Shaping an antibody Fv against a bacterial YCII-related protein

How can antibody loops fit a surface where oily and charged side chains sit side by side? The site on this bacterial YCII-related domain-containing protein is largely helical and mixes aromatic rings with acids, amides and arginines. A binder has to shield nonpolar surface from water without burying polar groups that have no partner.

Target sequence: MARAQLLQFIYTLEPVRPEVVTDPNVWTEKDEQTFQRHWAYLSKATEEGIVILAGRAQDGQGPAICVFEAKSEAEARTFMESDPFVAEGFARARLHPFRVALQRKQKI

Starting Fv: VH: QVQLVESGGGLVKPGGSLRLSCAASGFKLEVFPVSWVRQAPGKGLEWVGRIRNWWLDGTTDYAAPVKGRFTFSRDDSKNTLYLQMSSLKTEDTALYYCTTRKVDEDDDDKVFEYWGQGTLVTVSS VL: DIQMTQSPSSLSASVGDRVTITCRASQSVKNFLNWYQQKPGKAPKFLIYAASKLGGGVPSRFRGSGSGTDFTLTISSLQPEDFATYYCQQKSGLTSTFGQGTKVEIK

The predicted pose of the binder on its target:
Amino acid sequence: MARAQLLQFIYTLEPVRPEVVTDPNVWTEKDEQTFQRHWAYLSKATEEGIVILAGRAQDGQGPAICVFEAKSEAEARTFMESDPFVAEGFARARLHPFRVALQRKQKI
Amino acid sequence: QVQLVESGGGLVKPGGSLRLSCAASGFKLEVFPVSWVRQAPGKGLEWVGRIRNWWLDGTTDYAAPVKGRFTFSRDDSKNTLYLQMSSLKTEDTALYYCTTRKVDEDDDDKVFEYWGQGTLVTVSS
Amino acid sequence: DIQMTQSPSSLSASVGDRVTITCRASQSVKNFLNWYQQKPGKAPKFLIYAASKLGGGVPSRFRGSGSGTDFTLTISSLQPEDFATYYCQQKSGLTSTFGQGTKVEIK
Repeated sequence: MARAQLLQFIYTLEPVRPEVVTDPNVWTEKDEQTFQRHWAYLSKATEEGIVILAGRAQDGQGPAICVFEAKSEAEARTFMESDPFVAEGFARARLHPFRVALQRKQKI
Repeated sequence: QVQLVESGGGLVKPGGSLRLSCAASGFKLEVFPVSWVRQAPGKGLEWVGRIRNWWLDGTTDYAAPVKGRFTFSRDDSKNTLYLQMSSLKTEDTALYYCTTRKVDEDDDDKVFEYWGQGTLVTVSS
Repeated sequence: DIQMTQSPSSLSASVGDRVTITCRASQSVKNFLNWYQQKPGKAPKFLIYAASKLGGGVPSRFRGSGSGTDFTLTISSLQPEDFATYYCQQKSGLTSTFGQGTKVEIK
């Protein structure tokens, strides 16, 4: 029952230091390592079917987002807070209940 | 297993051009910054430049001696980084390495750096 | 560009010796300093990053220290496999530079 009734959520990521979006000089070795852990976290979750879509606006102003499934808001919040970008203080996150209205089939 | 393999080296005359490749396996190249480092025969290591990760849109930085003559590009579909060299000089003769630094997949306190075997570029009349 | 000067250029040592190599930057690089080991015909091997942190799988006999402009690599008890050339590298900005290298030879 719970698996058939998964809820959908979105969280947004906003860097604590806004300049990391546009200025390569401000990235530290620690930032690079945090990004690598973040990528691994979301990649595994995507492979497992938890994450539906993750991406980042390319204009330096729009959001980075993760659209995913969870059994409850509490579970969704745990998932979001476990993202290394959030857990290691690179970015702040905001969680919202969400509904995927349309999704295209993957191009071949 | 993580591996980097350079290719495309060879003999070229001064003023010529050459394109080197750095092919990656075991990881997605776009996630990690990649540096090129060269070593002239019998000499020390010299940093050539870097292409940054996907988050930084692959922003590139170059060492002064090669700026304006060398250009990085990345083909994510082939998991390969290219170094386009032009206006080559005899002082560009070297073994060229690509390298990347990765946090261990199983223990995020461990940091490794992977290097290819190098590809030799000889610039000679 | 930030110039990195290593000292000495070469040294001779015996197995079991304590070996100290220094690296001086022409301006502050904070702690953005790496150390590498290279044997003839091989790619460089990563030893130390952030001045003092060991790379994965690097033996604990290697120790990095320093900050700002003056840095030291110490090998507490030299092993046969440690005879090699050692390089420091700064990466404190957009560009990076290596020191000229220090060759550690068997006495």

Nothing here is measured: the complexes are computed, and each effect on binding is inferred from how the modelled interface is rated. Binder residues are marked VH or VL and numbered sequentially along each chain. Each variant is built on and compared with the incumbent, the best design so far. The first incumbent is the starting Fv, which has no reliable placement on the target.

Q: What comes of VH V111→L + VL Y49→H?

A: The ranking is essentially unchanged, and the starting Fv stays. Neither a longer aliphatic side chain in CDR-H3 nor a smaller, more polar framework ring comes with a dependable pose, so there are no contacts to interpret.

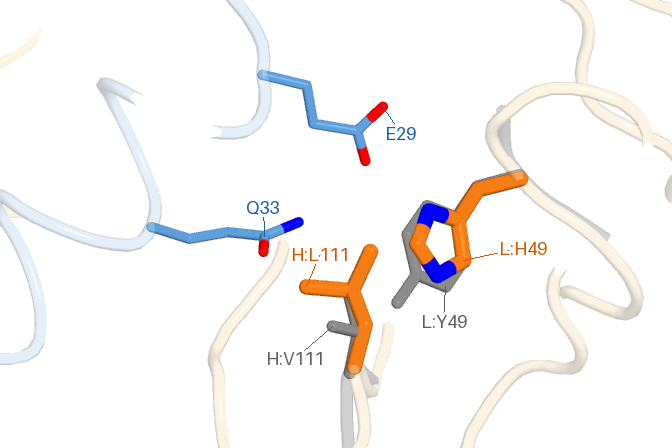
VH V111→L + VL Y49→H near target E29 and Q33, with old side chains gray, new ones orange and target residues blue. Throughout, dashed lines are the polar contacts of just the one model drawn; some don't hold up in repeat predictions, and the text doesn't count them.

Q: How does VH V103→N + VH D108→W fare?

A: It ranks worse and is dropped. CDR-H3 gains an amide and trades an acid for a large ring, but the placement remains uncertain and the cause is unclear.

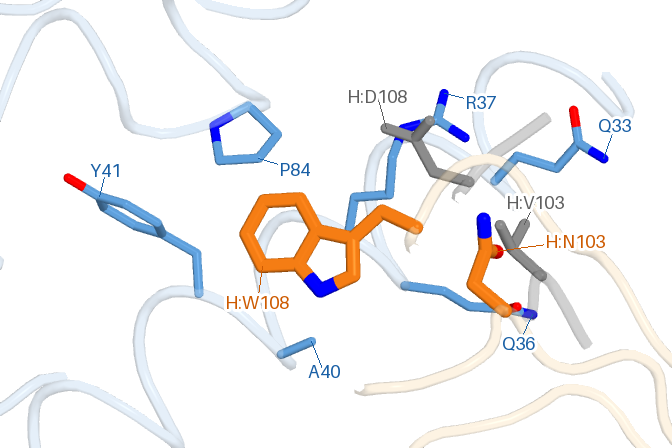
VH V103→N + VH D108→W with target Q33, Q36, R37 and A40.

Q: What about VH R52→Y + VH W55→S?

A: This is a predicted loss. CDR-H2 gives up a positive charge at one position and an indole ring at another. With neither design reliably docked, contacts offer no explanation.

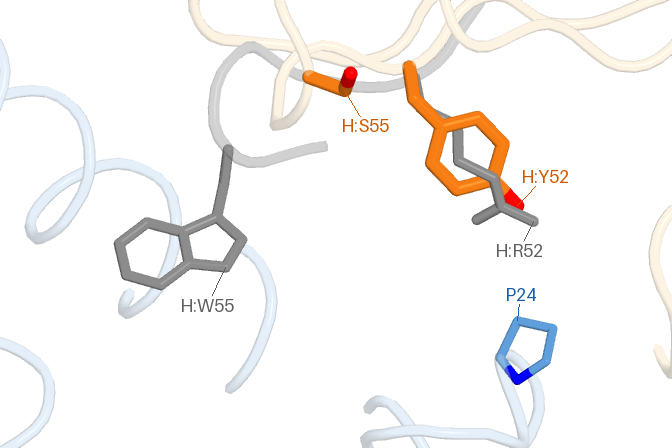
VH R52→Y + VH W55→S near target P24, with the old binder laid onto the new pose.

Q: What happens with VH V31→A + VH D109→N?

A: The variant is expected to be a much stronger binder and becomes the incumbent. A credible pose appears, with VH A31 in CDR-H1 against target W39 and VH N109 in CDR-H3 against target R37. Alanine may let its loop approach the bulky tryptophan, while asparagine removes a charge from a very acidic loop. Neither mutation can be credited alone.

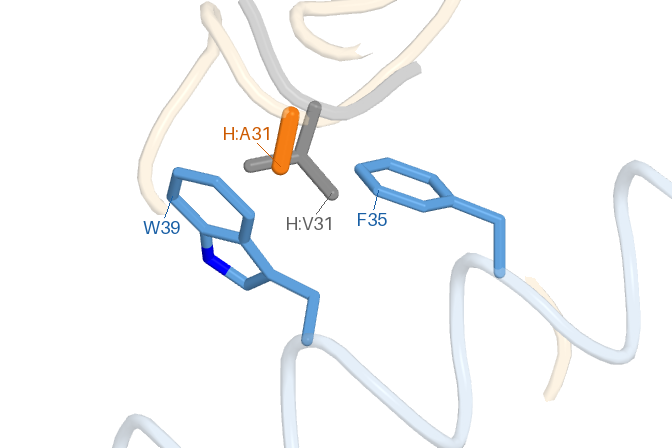
VH V31→A beside target F35 and W39.

Q: What does VH W54→V + VL G93→A do?

A: It ranks worse. In CDR-H2, VH W54 spans target W39, G55 and R56, whereas valine reaches only W39, and neighbouring VH W55 loses target A64. VL A93 in CDR-L3 meets target N25 more fully than glycine does, and VL K91 gains a salt bridge to target E29. Losing the broad ring plausibly outweighs these additions.

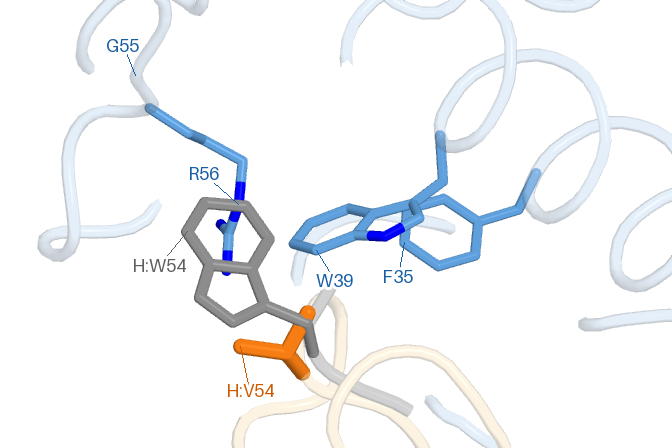
VH W54→V with target F35, W39, G55 and R56.

Q: How does VH W55→Y compare?

A: It brings a predicted gain and is carried forward. Both rings at this CDR-H2 position lie against target W27, F35, R56 and F85, with a backbone hydrogen bond to R56. Tyrosine gives up target P15 and A64 but reaches V21 and F90. Nearby, VH F32 picks up target W39 and VH W54 picks up target F35, although VL Y49 leaves target E29. The narrower ring seems to seat better in this aromatic pocket.

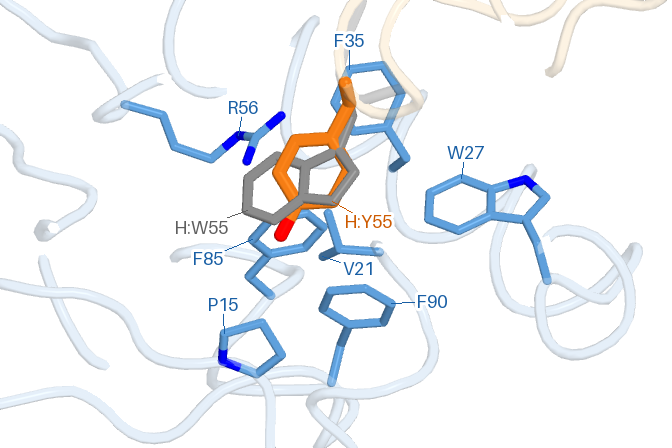
VH W55→Y among target P15, V21, W27, F35, R56, F85 and F90.

Q: What follows from VH R101→Y + VH V103→Q?

A: The variant ranks far worse, and its pose becomes unreliable. In the incumbent, VH R101 forms a salt bridge with target E29, and both CDR-H3 residues hydrogen-bond through the backbone to target Q36, which the valine also touches. Tyrosine cannot replace the charge pairing, a likely cost, though the glutamine may contribute.

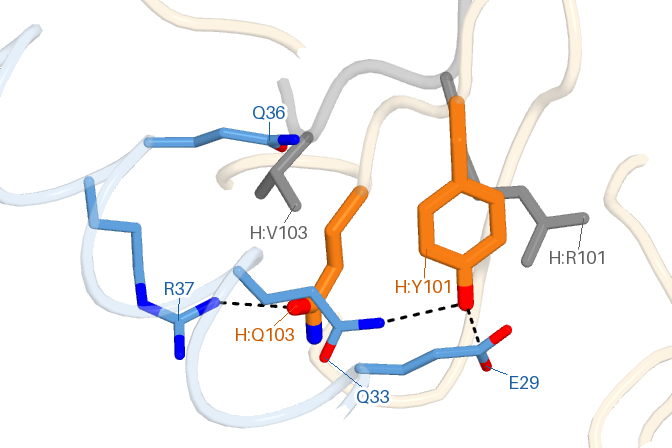
VH R101→Y + VH V103→Q with target E29, Q33, Q36 and R37.

Q: And VH Y55→T + VH V103→A?

A: A large predicted loss results, with no trustworthy placement. Threonine is probably too short to fill the tyrosine's pocket, and alanine offers less surface to target Q36. The two effects cannot be separated.

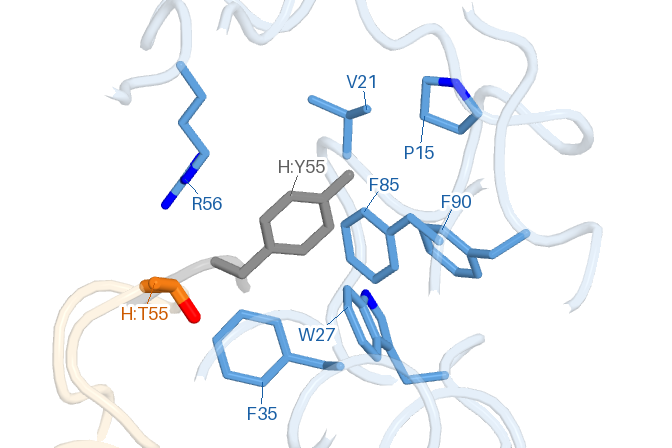
VH Y55→T with target W27, F35, R56, F85 and F90.

Q: What is the effect of VH K102→I?

A: It is expected to be a far weaker binder. Lysine and isoleucine both merely graze target Q36, so direct contact does not explain it. VH F32 loses target W39 and VH E105 loses target A40. Perhaps the lysine helps shape the acidic CDR-H3 in a way that a branched, uncharged residue cannot.

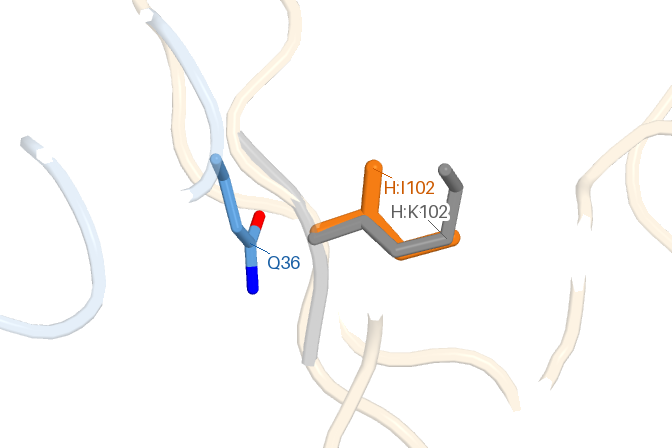
VH K102→I near target Q36.

Q: Where does VH L56→A + VH K102→A land?

A: Far below the incumbent in rank, and without a dependable pose. VH L56 in CDR-H2 rests on target W27, and alanine has less nonpolar surface to offer that ring. Replacing VH K102 is costly by itself in the previous variant, so the leucine's share is unknown.

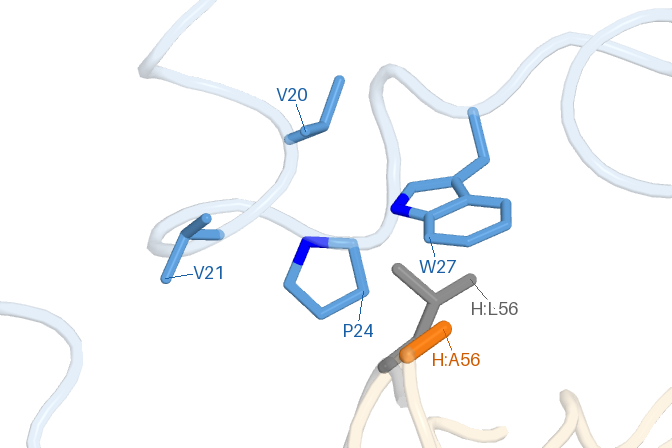
VH L56→A with target V20, V21, P24 and W27.

Q: What about VH N53→H + VH Y55→W?

A: The predicted loss is large, and the docking turns uncertain. In the incumbent, VH N53 hydrogen-bonds to target E32 and touches target F35. Tryptophan at VH 55 supports a pose in an earlier design, so the histidine, or crowding from two larger residues in CDR-H2, may be responsible.

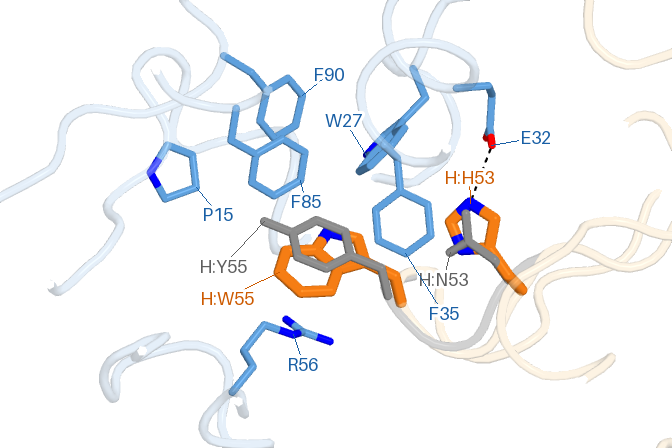
VH N53→H + VH Y55→W with target W27, E32, F35 and R56.

Q: How does VH Y55→L + VH T59→V do?

A: It ranks worse. Leucine keeps target W27, F35, R56, F90 and the backbone hydrogen bond but misses V21 and F85, suggesting a partly filled pocket. Further along CDR-H2, valine loses the threonine's contact with target P24. New contacts from VL F32 to target T28 and VL Y49 to target E29 evidently do not compensate.

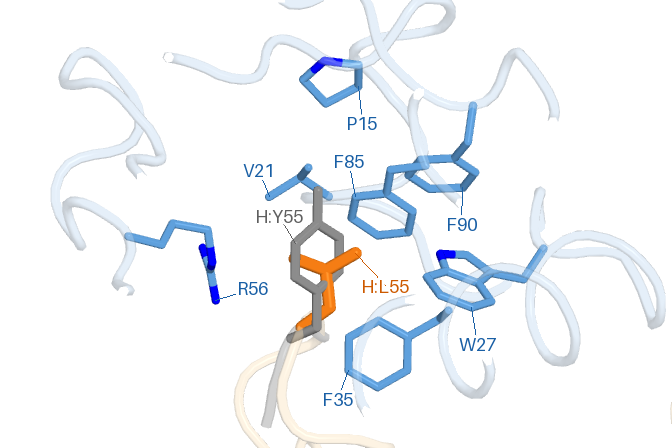
VH Y55→L with target V21, W27, F35, F85 and F90.

Q: What does VH R101→K + VH N109→E bring?

A: A much weaker binder is expected. Lysine preserves the salt bridge to target E29 and the backbone bond to target Q36. Glutamate loses the asparagine's contact with target R37, which pairs with VH D108 instead, and VH Y55 slips away from target F90. Extra negative charge may unsettle CDR-H3, or lysine may be an imperfect substitute for arginine. The contacts do not decide between these.

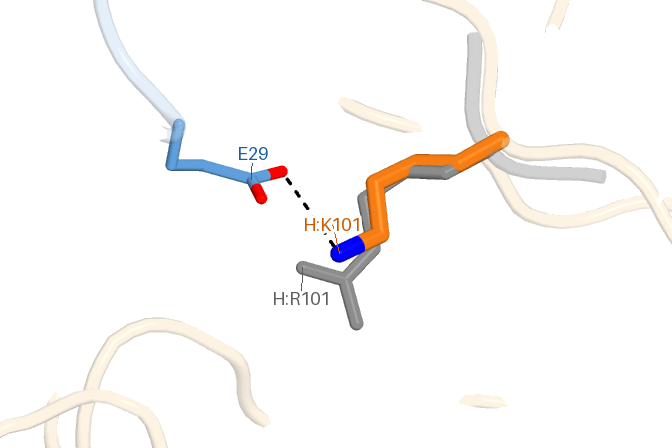
VH R101→K beside target E29.

Q: What happens with VH F32→Q?

A: This mutation ranks far worse. In CDR-H1, phenylalanine lies against target Q36 and W39, while glutamine keeps only Q36 and adds a hydrogen bond to it. Contacts shift around it: VH A31 gains target F35, but VH W54 loses it and VH P33 loses target E32. The ring probably supports the surrounding loops in a way that the new bond cannot replace.

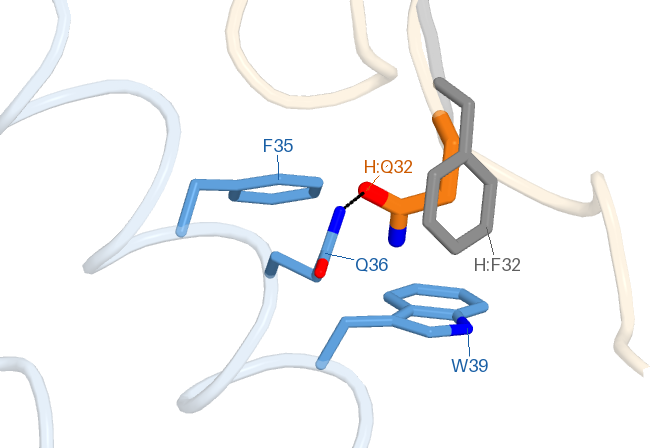
VH F32→Q with target F35, Q36 and W39.

Q: How about VH N53→H + VH V111→I?

A: The outcome is a large predicted loss. Histidine retains the hydrogen bond to target E32 and the contact with F35, and adds W27. Isoleucine meets target Q33, which valine only brushes. However, VH W54 loses target F35, and VH K28 and F32 lose target W39. The bulkier residues may gain local contact by displacing their neighbours.

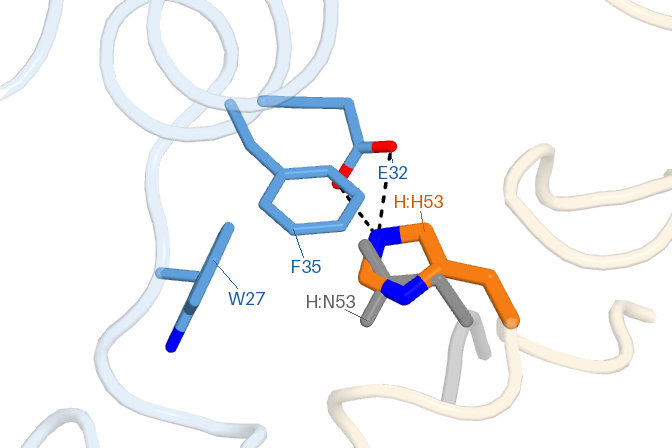
VH N53→H with target W27, E32 and F35.

Q: What comes of VH N53→K + VH Y55→F?

A: It ranks far worse, and the Fv shifts on the target. Lysine touches target W39 instead of bonding to E32, despite that residue's opposite charge. Phenylalanine keeps only target R56, losing the aromatic pocket and the backbone bond. CDR-H1 finds new hydrogen bonds to target Q36 and W39. With both mutations present, the missing tyrosine hydroxyl cannot be singled out.

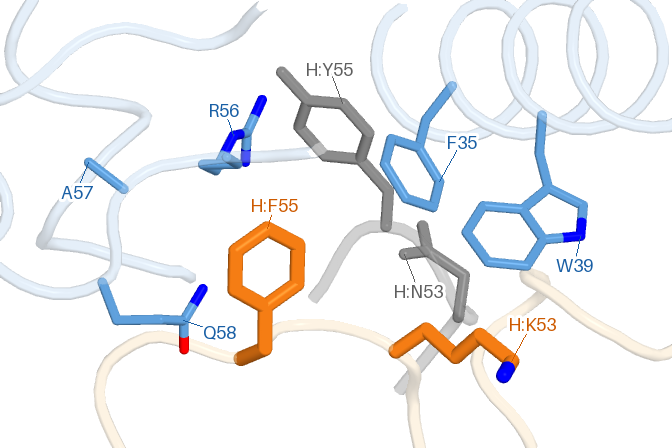
VH N53→K + VH Y55→F near target F35, W39 and R56, with the old binder laid onto the new pose.

Q: What does VH E30→R + VL L94→G do?

A: It is expected to be a stronger binder and becomes the incumbent. In CDR-H1, arginine lies against target W39, which glutamate hardly reaches, and a cation suits an aromatic face. In CDR-L3, glycine exchanges leucine's side-chain contact with target N25 for a backbone hydrogen bond, perhaps through added flexibility. VH L56, VH V111 and VL Y49 gain target P24, Q33 and E29 respectively, while VH K28 and F32 lose target W39 and VH E105 loses target A40. Either mutation could drive the gain.

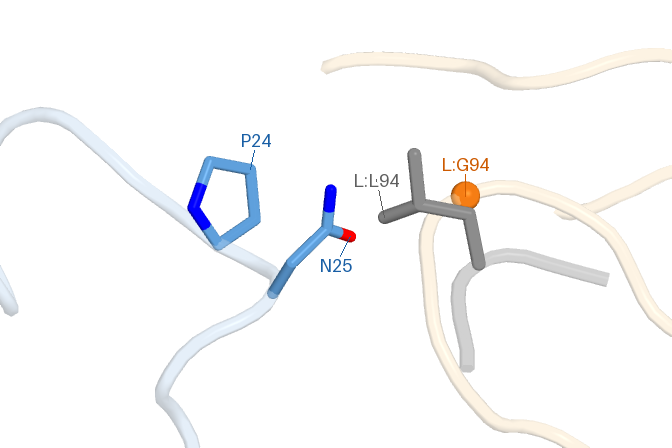
VL L94→G near target P24 and N25.

The best design overall carries VH E30→R + VH V31→A + VH W55→Y + VH D109→N + VL L94→G. It ranks far better than the start and has a confidently modelled interface.

Final Fv: VH: QVQLVESGGGLVKPGGSLRLSCAASGFKLRAFPVSWVRQAPGKGLEWVGRIRNWYLDGTTDYAAPVKGRFTFSRDDSKNTLYLQMSSLKTEDTALYYCTTRKVDEDDDNKVFEYWGQGTLVTVSS VL: DIQMTQSPSSLSASVGDRVTITCRASQSVKNFLNWYQQKPGKAPKFLIYAASKLGGGVPSRFRGSGSGTDFTLTISSLQPEDFATYYCQQKSGGTSTFGQGTKVEIK

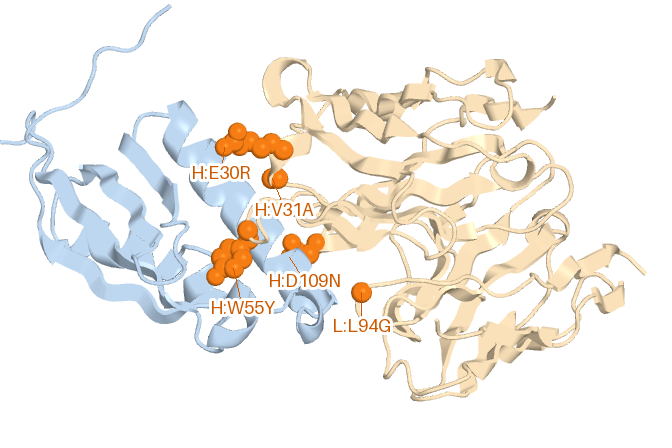
The whole final complex, with the target pale blue, the binder pale orange and side chains that differ from the start as orange spheres.

So what does this target want? The predictions favor tyrosine at VH 55, in the pocket formed by target V20, V21, W27, F35, F85 and F90, with its backbone bonded to target R56. Around it they favor a broad ring at VH 54, a compact amide at VH 53 for target E32, and leucine at VH 56 against target P24 and W27. VH D57 pairs with target R56.

Along the helical face, the favored design sets VH R30 and a small VH A31 against target W39, and an aromatic VH F32 against target Q36. Positive VH R101 and VL K91 meet target E29, while backbone groups bond VH R101 and V103 to target Q36 and VL G94 to target N25. Lysine at VH 102 and neutral asparagine at VH 109 are also favored, despite little or no final contact. Only the preferences at VH 32, 55 and 102 rest on single mutations.

The predictions argue against shrinking the CDR-H2 rings to small or aliphatic residues, enlarging VH N53, replacing VH K102 or returning an acid to VH 109. They also warn against trading the VH F32 ring for a hydrogen bond, since a new contact can come with a poorer fit around it.